The starting design was a 69-residue minibinder whose three helices lay across the β-strands of the target, a DUF1579 domain-containing protein from Cyanophyceae. All structures and binding outcomes here were predicted by computation, not measured.

Target sequence: MAHTFLVQPGKWTLEGNWIERDSMPAEVKGRTLVGWSKDDYWFTMVTKLTFPNSDRDELTMAYKGRIDTDERQFTYVVDDSYLGKVEGEGIIGLDSIIQRYWVIGDKKMRTGFQTVYRRENNTYFLAGGIIAGQNLESTIEAILTRHPDS

Starting design: DDDDEEIALEEMRAMIEQWAEMYDMLADDDDDDRSDAFRRMSDVGSDGIKFFIDYLDNWDDDDDDDDDD

The two are predicted to dock like this:
């Protein structure tokens, strides 16, 4: 499959939990719009996350990425409202996407990882985390669902 | 069959095509610095990105005369 289910164009929703090392889990909700270039090698995802039962600020992420000619690997940059400028790479499996990223020029040397696994045609499980130095600082677990209108 | 979604995806595609052109120009100058080319791309279409963030807030309902007066 040239593109995984995660990068199919259209509207996606995210519902789950954001869990920091020393805090109670916080409910997170999100929305993502995914688009592709005409030749299907370039993509963007624009995401907003909100925390309805918490005083956390909302987060925005704007991805700019490129898939390689074998359609199995991709690289990207992100304008991330929490982390700043981020660069990452990922590998597209049969039912999963596994990626890692790092914050550009970050004095805290933060990196992260994110896995997404297909559960059903339009539903994915997402799990990821942010690492600062030698510490796992936070994780996210969520369900991604393609919006009914997409 | 959301007209607003189709418009948003068309605008997003146009923005992506501009990124692809910018990347080709930057990569031609310095293959050793592909990460720098991606970083400089982060500013391309910044105003367009704000449009899509706002769209995320407002995509709840697309009228088709089903329930409207």

In helix 1, binder M12 and I16 covered the strand surface around target G35 and T44, while binder A20 and Y23 rested against target W42. Helix 2 also reached W42 and made backbone hydrogen bonds with target K64. Helix 3 lay over target L33 and V46. Salt bridges joined binder E5, R39, D43, D57 and D60 to target K11, E87, K85, K48 and R31, respectively. Every edit was made in the binder, on the best design so far.

Mutant 1 was F38M, in helix 2, where the phenylalanine touched target W42 and V77. The prediction for F38M was affinity-enhancing. The methionine kept those neighbours and added target T75 and Y76, suggesting that a flexible chain followed this strand better than a rigid ring. Elsewhere, binder R13 met target K38, and binder D43 lost its salt bridge to target K85. F38M was carried forward.

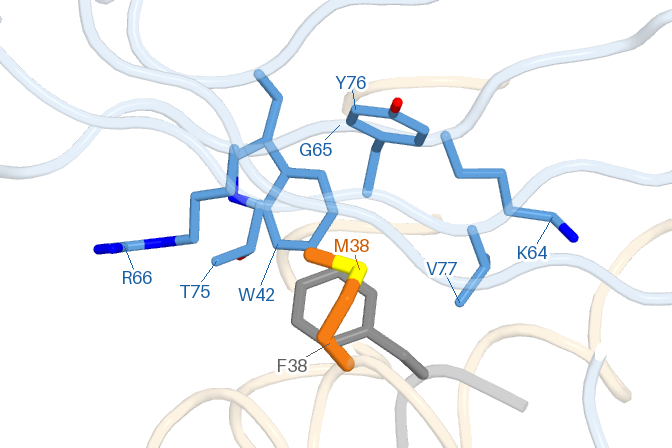
F38M, with the old side chain gray, the new one orange and target residues blue, including W42, T75, Y76 and V77. Dashes in these pictures mark polar contacts in a single prediction; only those that persist from model to model count as bonds in the text.

Mutant 2 was D63E, at a helix 3 aspartate with no lasting target contact. D63E was predicted to leave binding essentially unchanged. The glutamate found no steady partner either, although binder I49 picked up target V46. A slightly longer acid probably mattered little outside the interface. The edit was not kept.

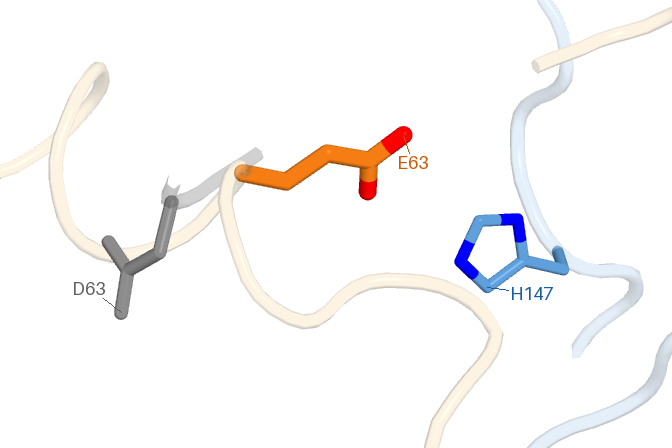
D63E near target H147, with the old binder superimposed on the new pose.

Mutant 3, D62L, replaced the neighbouring aspartate, which also stayed clear of the target. With D62L, the modelled complex seemed about as tightly bound. The leucine apparently had no target surface to bury itself against, and binder W59 lost touch with target H147 at no evident cost. D62 stayed.

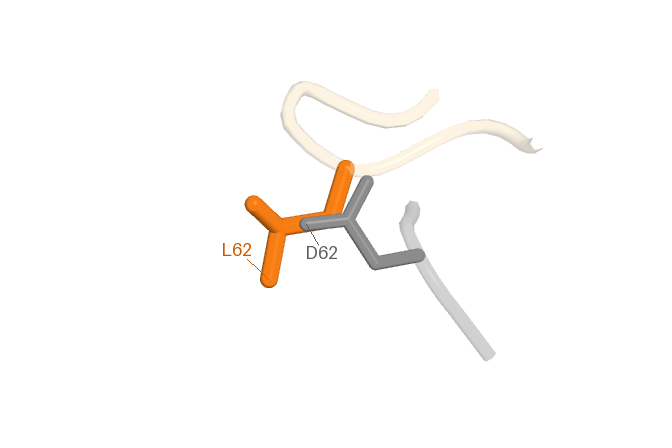
D62L, with no target residue close enough to draw.

Mutant 4 was Y23R, in helix 1, where the tyrosine lay against target W42 and R66. With the best design so far as the baseline, Y23R sharply lowered predicted affinity. The binder could not be placed reliably, so no new contacts could be read. A likely cause was the loss of ring packing, together with a positive charge brought next to target R66. The edit was dropped.

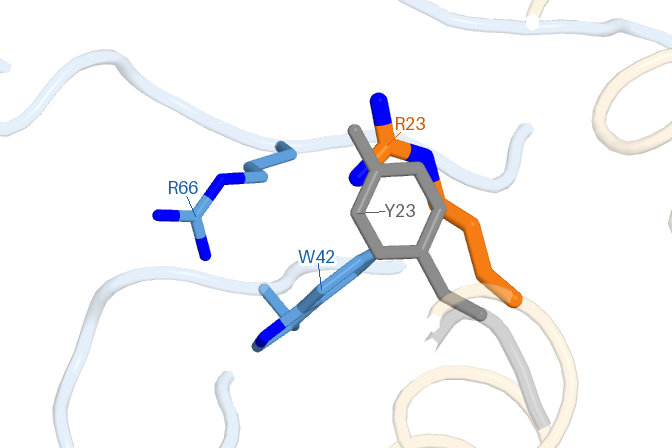
Y23R with target W42 and R66.

Mutant 5 was E5R/E17R/Y23E, all in helix 1. Binder E5 had formed a salt bridge with target K11, E17 had touched target S37 and hydrogen-bonded to the backbone of target K38, and Y23 had leaned on target W42 and R66. The computed call for E5R/E17R/Y23E was strongly affinity-reducing. No dependable bound arrangement emerged. Repulsion from the target lysines and removal of the tyrosine ring were both plausible, but their effects could not be separated. None of these edits was kept.

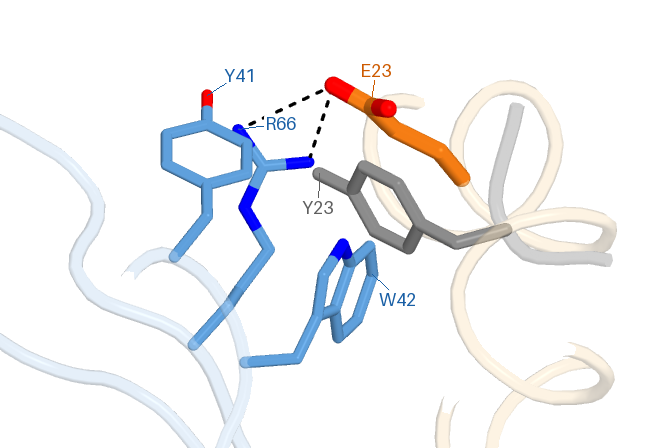
Y23E with target Y41, W42 and R66.

Mutant 6, M12A, shortened a helix 1 side chain that spread over target L33, G35, T44 and V46. M12A was predicted to weaken binding greatly, and the binder's position became uncertain. Because target G35 has no side chain, it probably left a hollow that methionine could fill and alanine could not reach. M12 was retained.

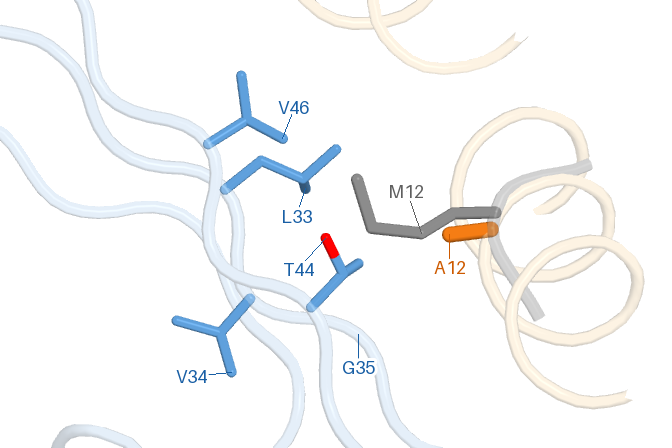
M12A with target L33, V34, G35, T44 and V46.

Mutant 7 was I7K, at a helix 1 isoleucine that did not engage the target. With I7K, the predicted complex seemed about as tightly bound as before. The lysine also stayed out of the interface, which probably explained why the added charge made so little difference. The edit was not adopted.

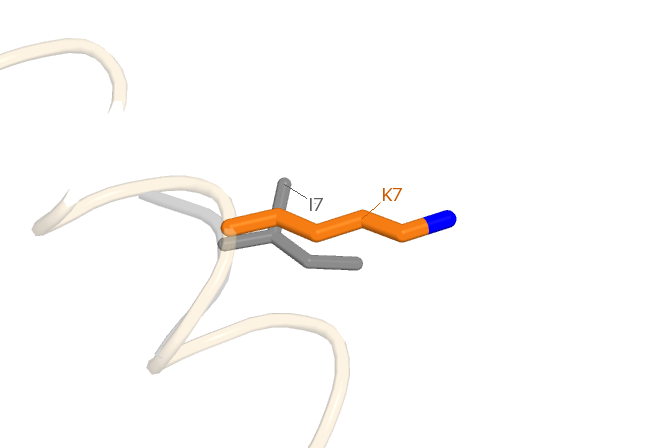
I7K, with no target residue within drawing distance.

Mutant 8 was L56F, in helix 3. The leucine sat among target R31, T32, L33, V46, T47 and K48, with a backbone hydrogen bond to R31. Against the best design so far, L56F lowered computed affinity by a wide margin. The placement was too uncertain to assign contacts, but the ring may have been too bulky for the space between these strands. It was discarded.

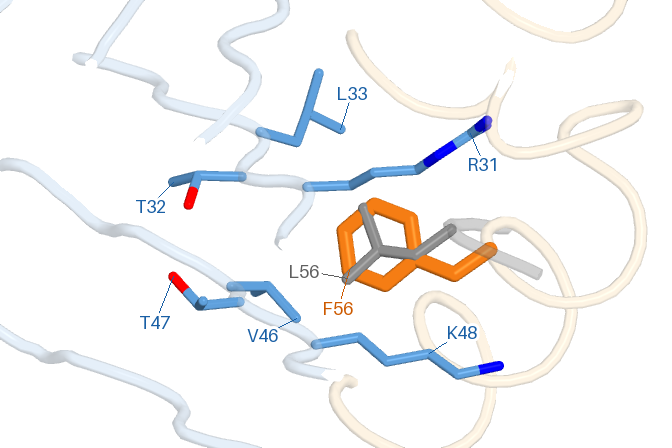
L56F among target R31, T32, L33, V46, T47 and K48.

Mutant 9, L56E, put an acid in place of the same leucine, between target L33 and V46. The prediction for L56E was strongly affinity-reducing. Again there was no trustworthy bound structure. Burying a carboxylate against those nonpolar side chains probably cost more than the nearby target R31 and K48 could repay. The edit was set aside.

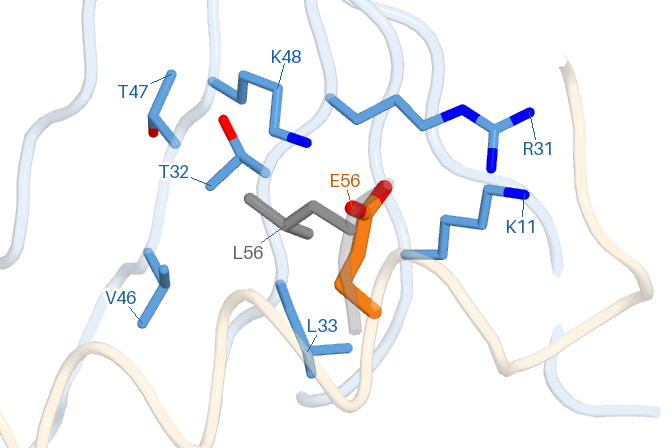
L56E with nearby target residues, including K11, R31, L33, V46 and K48.

Mutant 10 was D1S/E5Y. Binder D1, at the chain's start, had no steady partner, while E5 held the salt bridge to target K11. D1S/E5Y was predicted to strengthen binding. S1 remained free, and Y5 lay against target G10, K11 and S150. Binder I49 gained target V46, while binder L9 and W59 eased off target L33 and W12, respectively. The ring's broad surface may have been worth more than an exposed ion pair, though neither edit was tested alone. Both were carried forward with F38M.

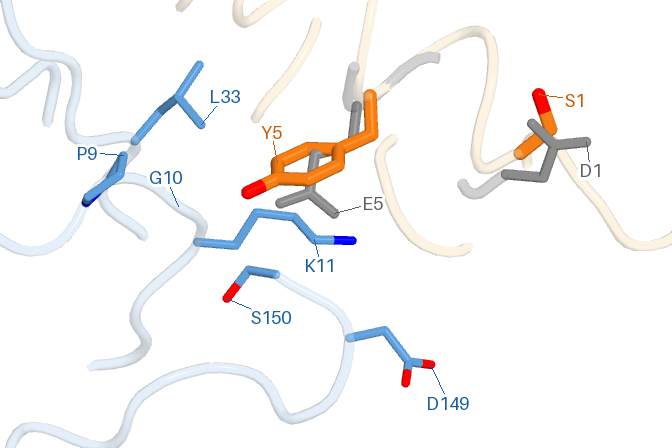
E5Y and D1S with target P9, G10, K11, L33, D149 and S150.

Mutant 11 was M12F, where the methionine now touched target L33, V34, G35, T44 and V46. With M12F, the modelled complex seemed far more loosely bound. The phenylalanine kept target G35, T44 and V46 but missed L33 and V34. Binder I49 and D57 also lost their packing against target V46 and K48, respectively. The site seemed to need a particular shape, which nonpolar bulk alone did not supply. M12 stayed.

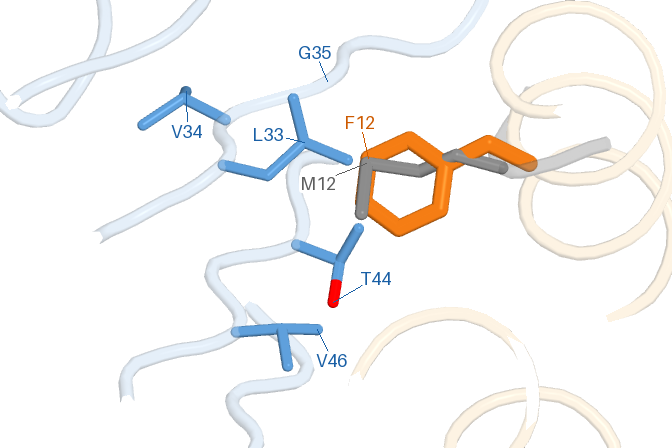
M12F with target L33, V34, G35, T44 and V46.

Mutant 12 was M12L/W19F/I53T. Binder M12 covered the same patch, W19 in helix 1 touched target T44 and K64, and I53 in helix 3 touched target V46 and T60. Relative to the best design so far, the combination greatly lowered predicted affinity. L12 lost target G35 and V46, F19 met target W42, K64 and V77, and T53 kept only target T60. Binder I49 also left target V46, and gains elsewhere, including a hydrogen bond from binder S46 to target D79, did not compensate. Uncovering target V46 was a plausible cause, although no single edit could be blamed. All three were dropped.

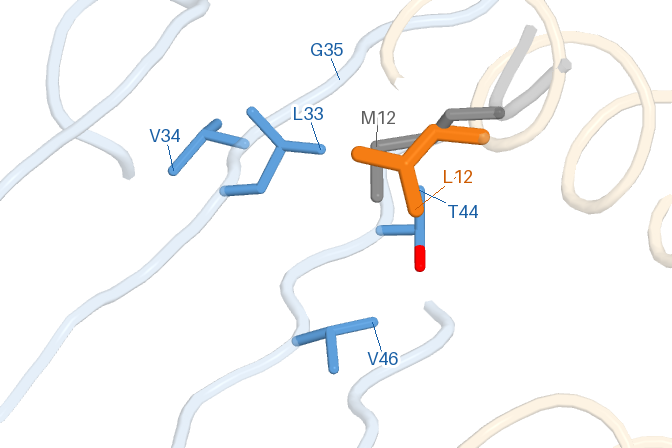
M12L with target L33, V34, G35, T44 and V46.

Mutant 13 was W19D/Y23T/M38Y. Beforehand, W19 touched target T44 and K64, Y23 touched target W42 and R66, and M38 touched target W42, T75, Y76 and V77. The computed call for W19D/Y23T/M38Y was affinity-reducing. D19 formed a salt bridge with target K64, T23 kept only target W42, and Y38 hydrogen-bonded to target T75 but left W42 and Y76. The new polar interactions apparently did not make up for the packing that the edits jointly removed. The set was not kept.

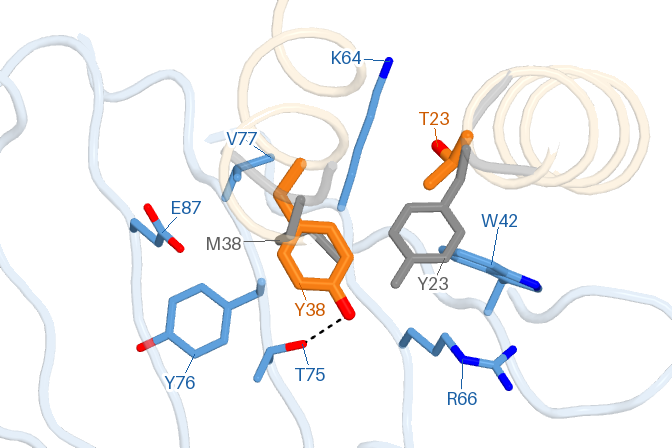
M38Y and Y23T with target residues including W42, K64, R66, T75 and V77.

Mutant 14 was L9M, in helix 1, where the leucine only grazed target L33 and V34. L9M was predicted to strengthen binding. The methionine settled against target L33, and binder M41 gained contact with target W42. The longer side chain probably closed a small gap while keeping the surface nonpolar. L9M joined the best design so far.

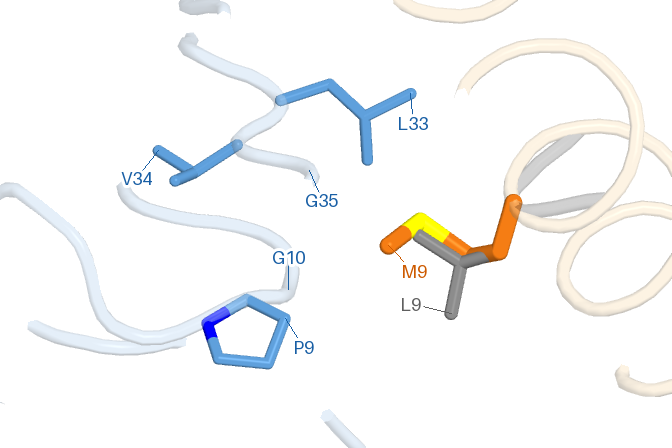
L9M with target P9, G10, L33, V34 and G35.

Mutant 15, E6R, reversed the charge of a helix 1 residue with no stable target contact. With E6R, the computed complex seemed about as tightly bound. The arginine did not engage the target either, so its charge probably had little to act on. Binder M41 lost contact with target W42. E6 was retained.

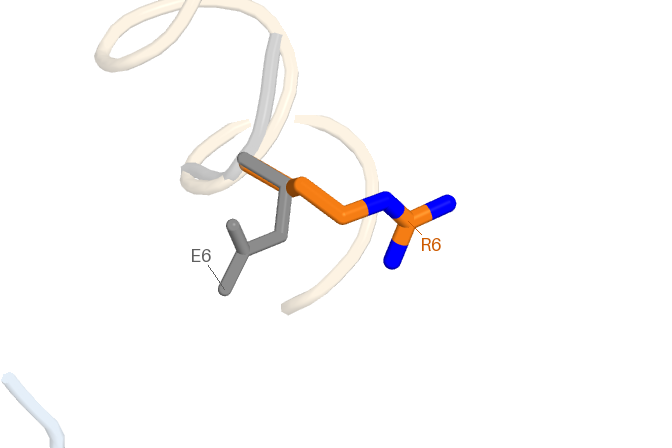
E6R, with no target residue near enough to show.

Mutant 16 was I53L, where the isoleucine rested on target V46 and T60. With the best design so far as the baseline, I53L kept predicted affinity about level. The leucine touched the same residues, suggesting that either branching pattern suited this surface. Binder W59 slipped away from target H147. The edit was not carried forward.

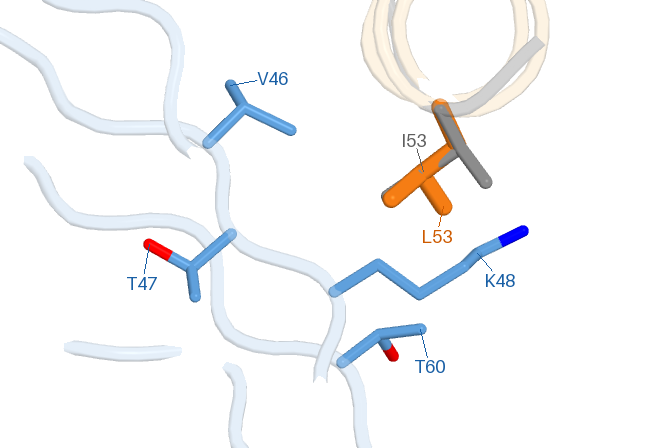
I53L with target V46, T47, K48 and T60.

Mutant 17 was A20E, at a helix 1 alanine that touched target W42. The prediction for A20E was roughly affinity-neutral. The glutamate still met target W42 but came close to the like charge of target D39. Its carboxylate may have stayed solvated enough to soften the repulsion. A20 stayed.

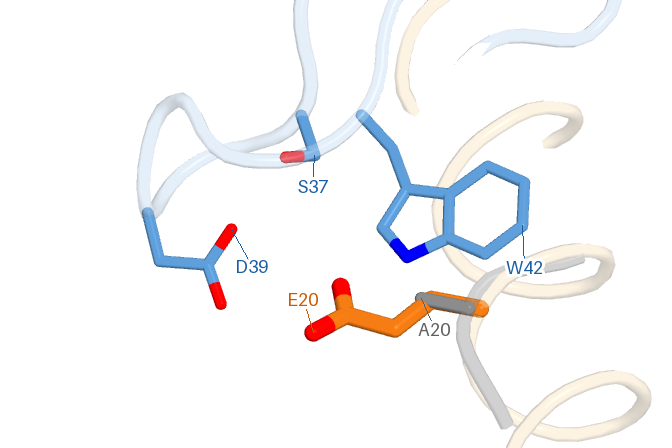
A20E with target S37, D39 and W42.

Mutant 18 was W19M/S42L/L56V. Binder W19 touched target T44 and K64. Binder S42, in helix 2, touched target V77 and made a backbone hydrogen bond with target K85, while L56 filled its site between target R31–L33 and V46–K48. W19M/S42L/L56V was predicted to strengthen binding.

M19 lay against target W42 and K64. L42 spread over target V77, V78, D79 and K85, with a backbone hydrogen bond to target K64. V56 kept the backbone bond to target R31 but packed only against target L33. Binder M12 and M15 gained target V34 and T44, respectively, while binder M38 lost target T75 and V77 and binder E17 lost target S37. The wider reach of L42 may have offset the smaller footprint of V56, which, unlike phenylalanine or glutamate there, added neither bulk nor charge. No edit was isolated, and all three were carried forward.

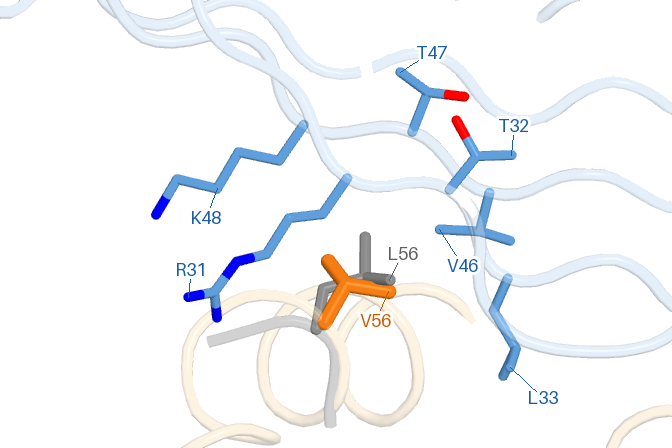
L56V with target R31, T32, L33, V46, T47 and K48.

The best design overall was mutant 18, carrying D1S/E5Y/L9M/W19M/F38M/S42L/L56V. It was predicted to bind far better than the starting design, and its interface was modelled with confidence.

Final design: SDDDYEIAMEEMRAMIEQMAEMYDMLADDDDDDRSDAMRRMLDVGSDGIKFFIDYVDNWDDDDDDDDDD

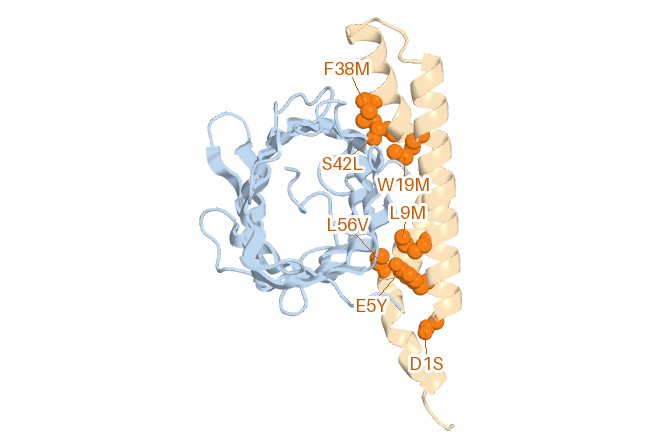
The whole final complex, with the target pale blue, the binder pale orange and the side chains that differ from the start as orange spheres.

For this target, the predictions favored closely fitted, often flexible nonpolar side chains across the strands. The patch around target L33, G35, T44 and V46 was best served by methionines at binder positions 9 and 12, with binder I16 alongside. The patch around target W42, K64 and V77 favored tyrosine at binder position 23 and methionine at 38. Binder M19, L42 and Y5 also belonged to improved designs, though only in combination with other edits. Helix 3 was suited by isoleucine or leucine at 53 and by leucine or, in combination, valine at 56. Backbone hydrogen bonds to target R31 and K64 persisted, as did the salt bridges from binder R39 and D57 to target E87 and K48, although their worth was not tested directly.

The predictions disfavored alanine or phenylalanine at binder position 12, a charge in place of the ring at 23, and a ring or an acid at 56. Trading broad packing for polar contacts around target W42 and K64 also lowered predicted affinity, while edits outside the interface, at binder positions 6, 7, 62 and 63, offered no clear gain.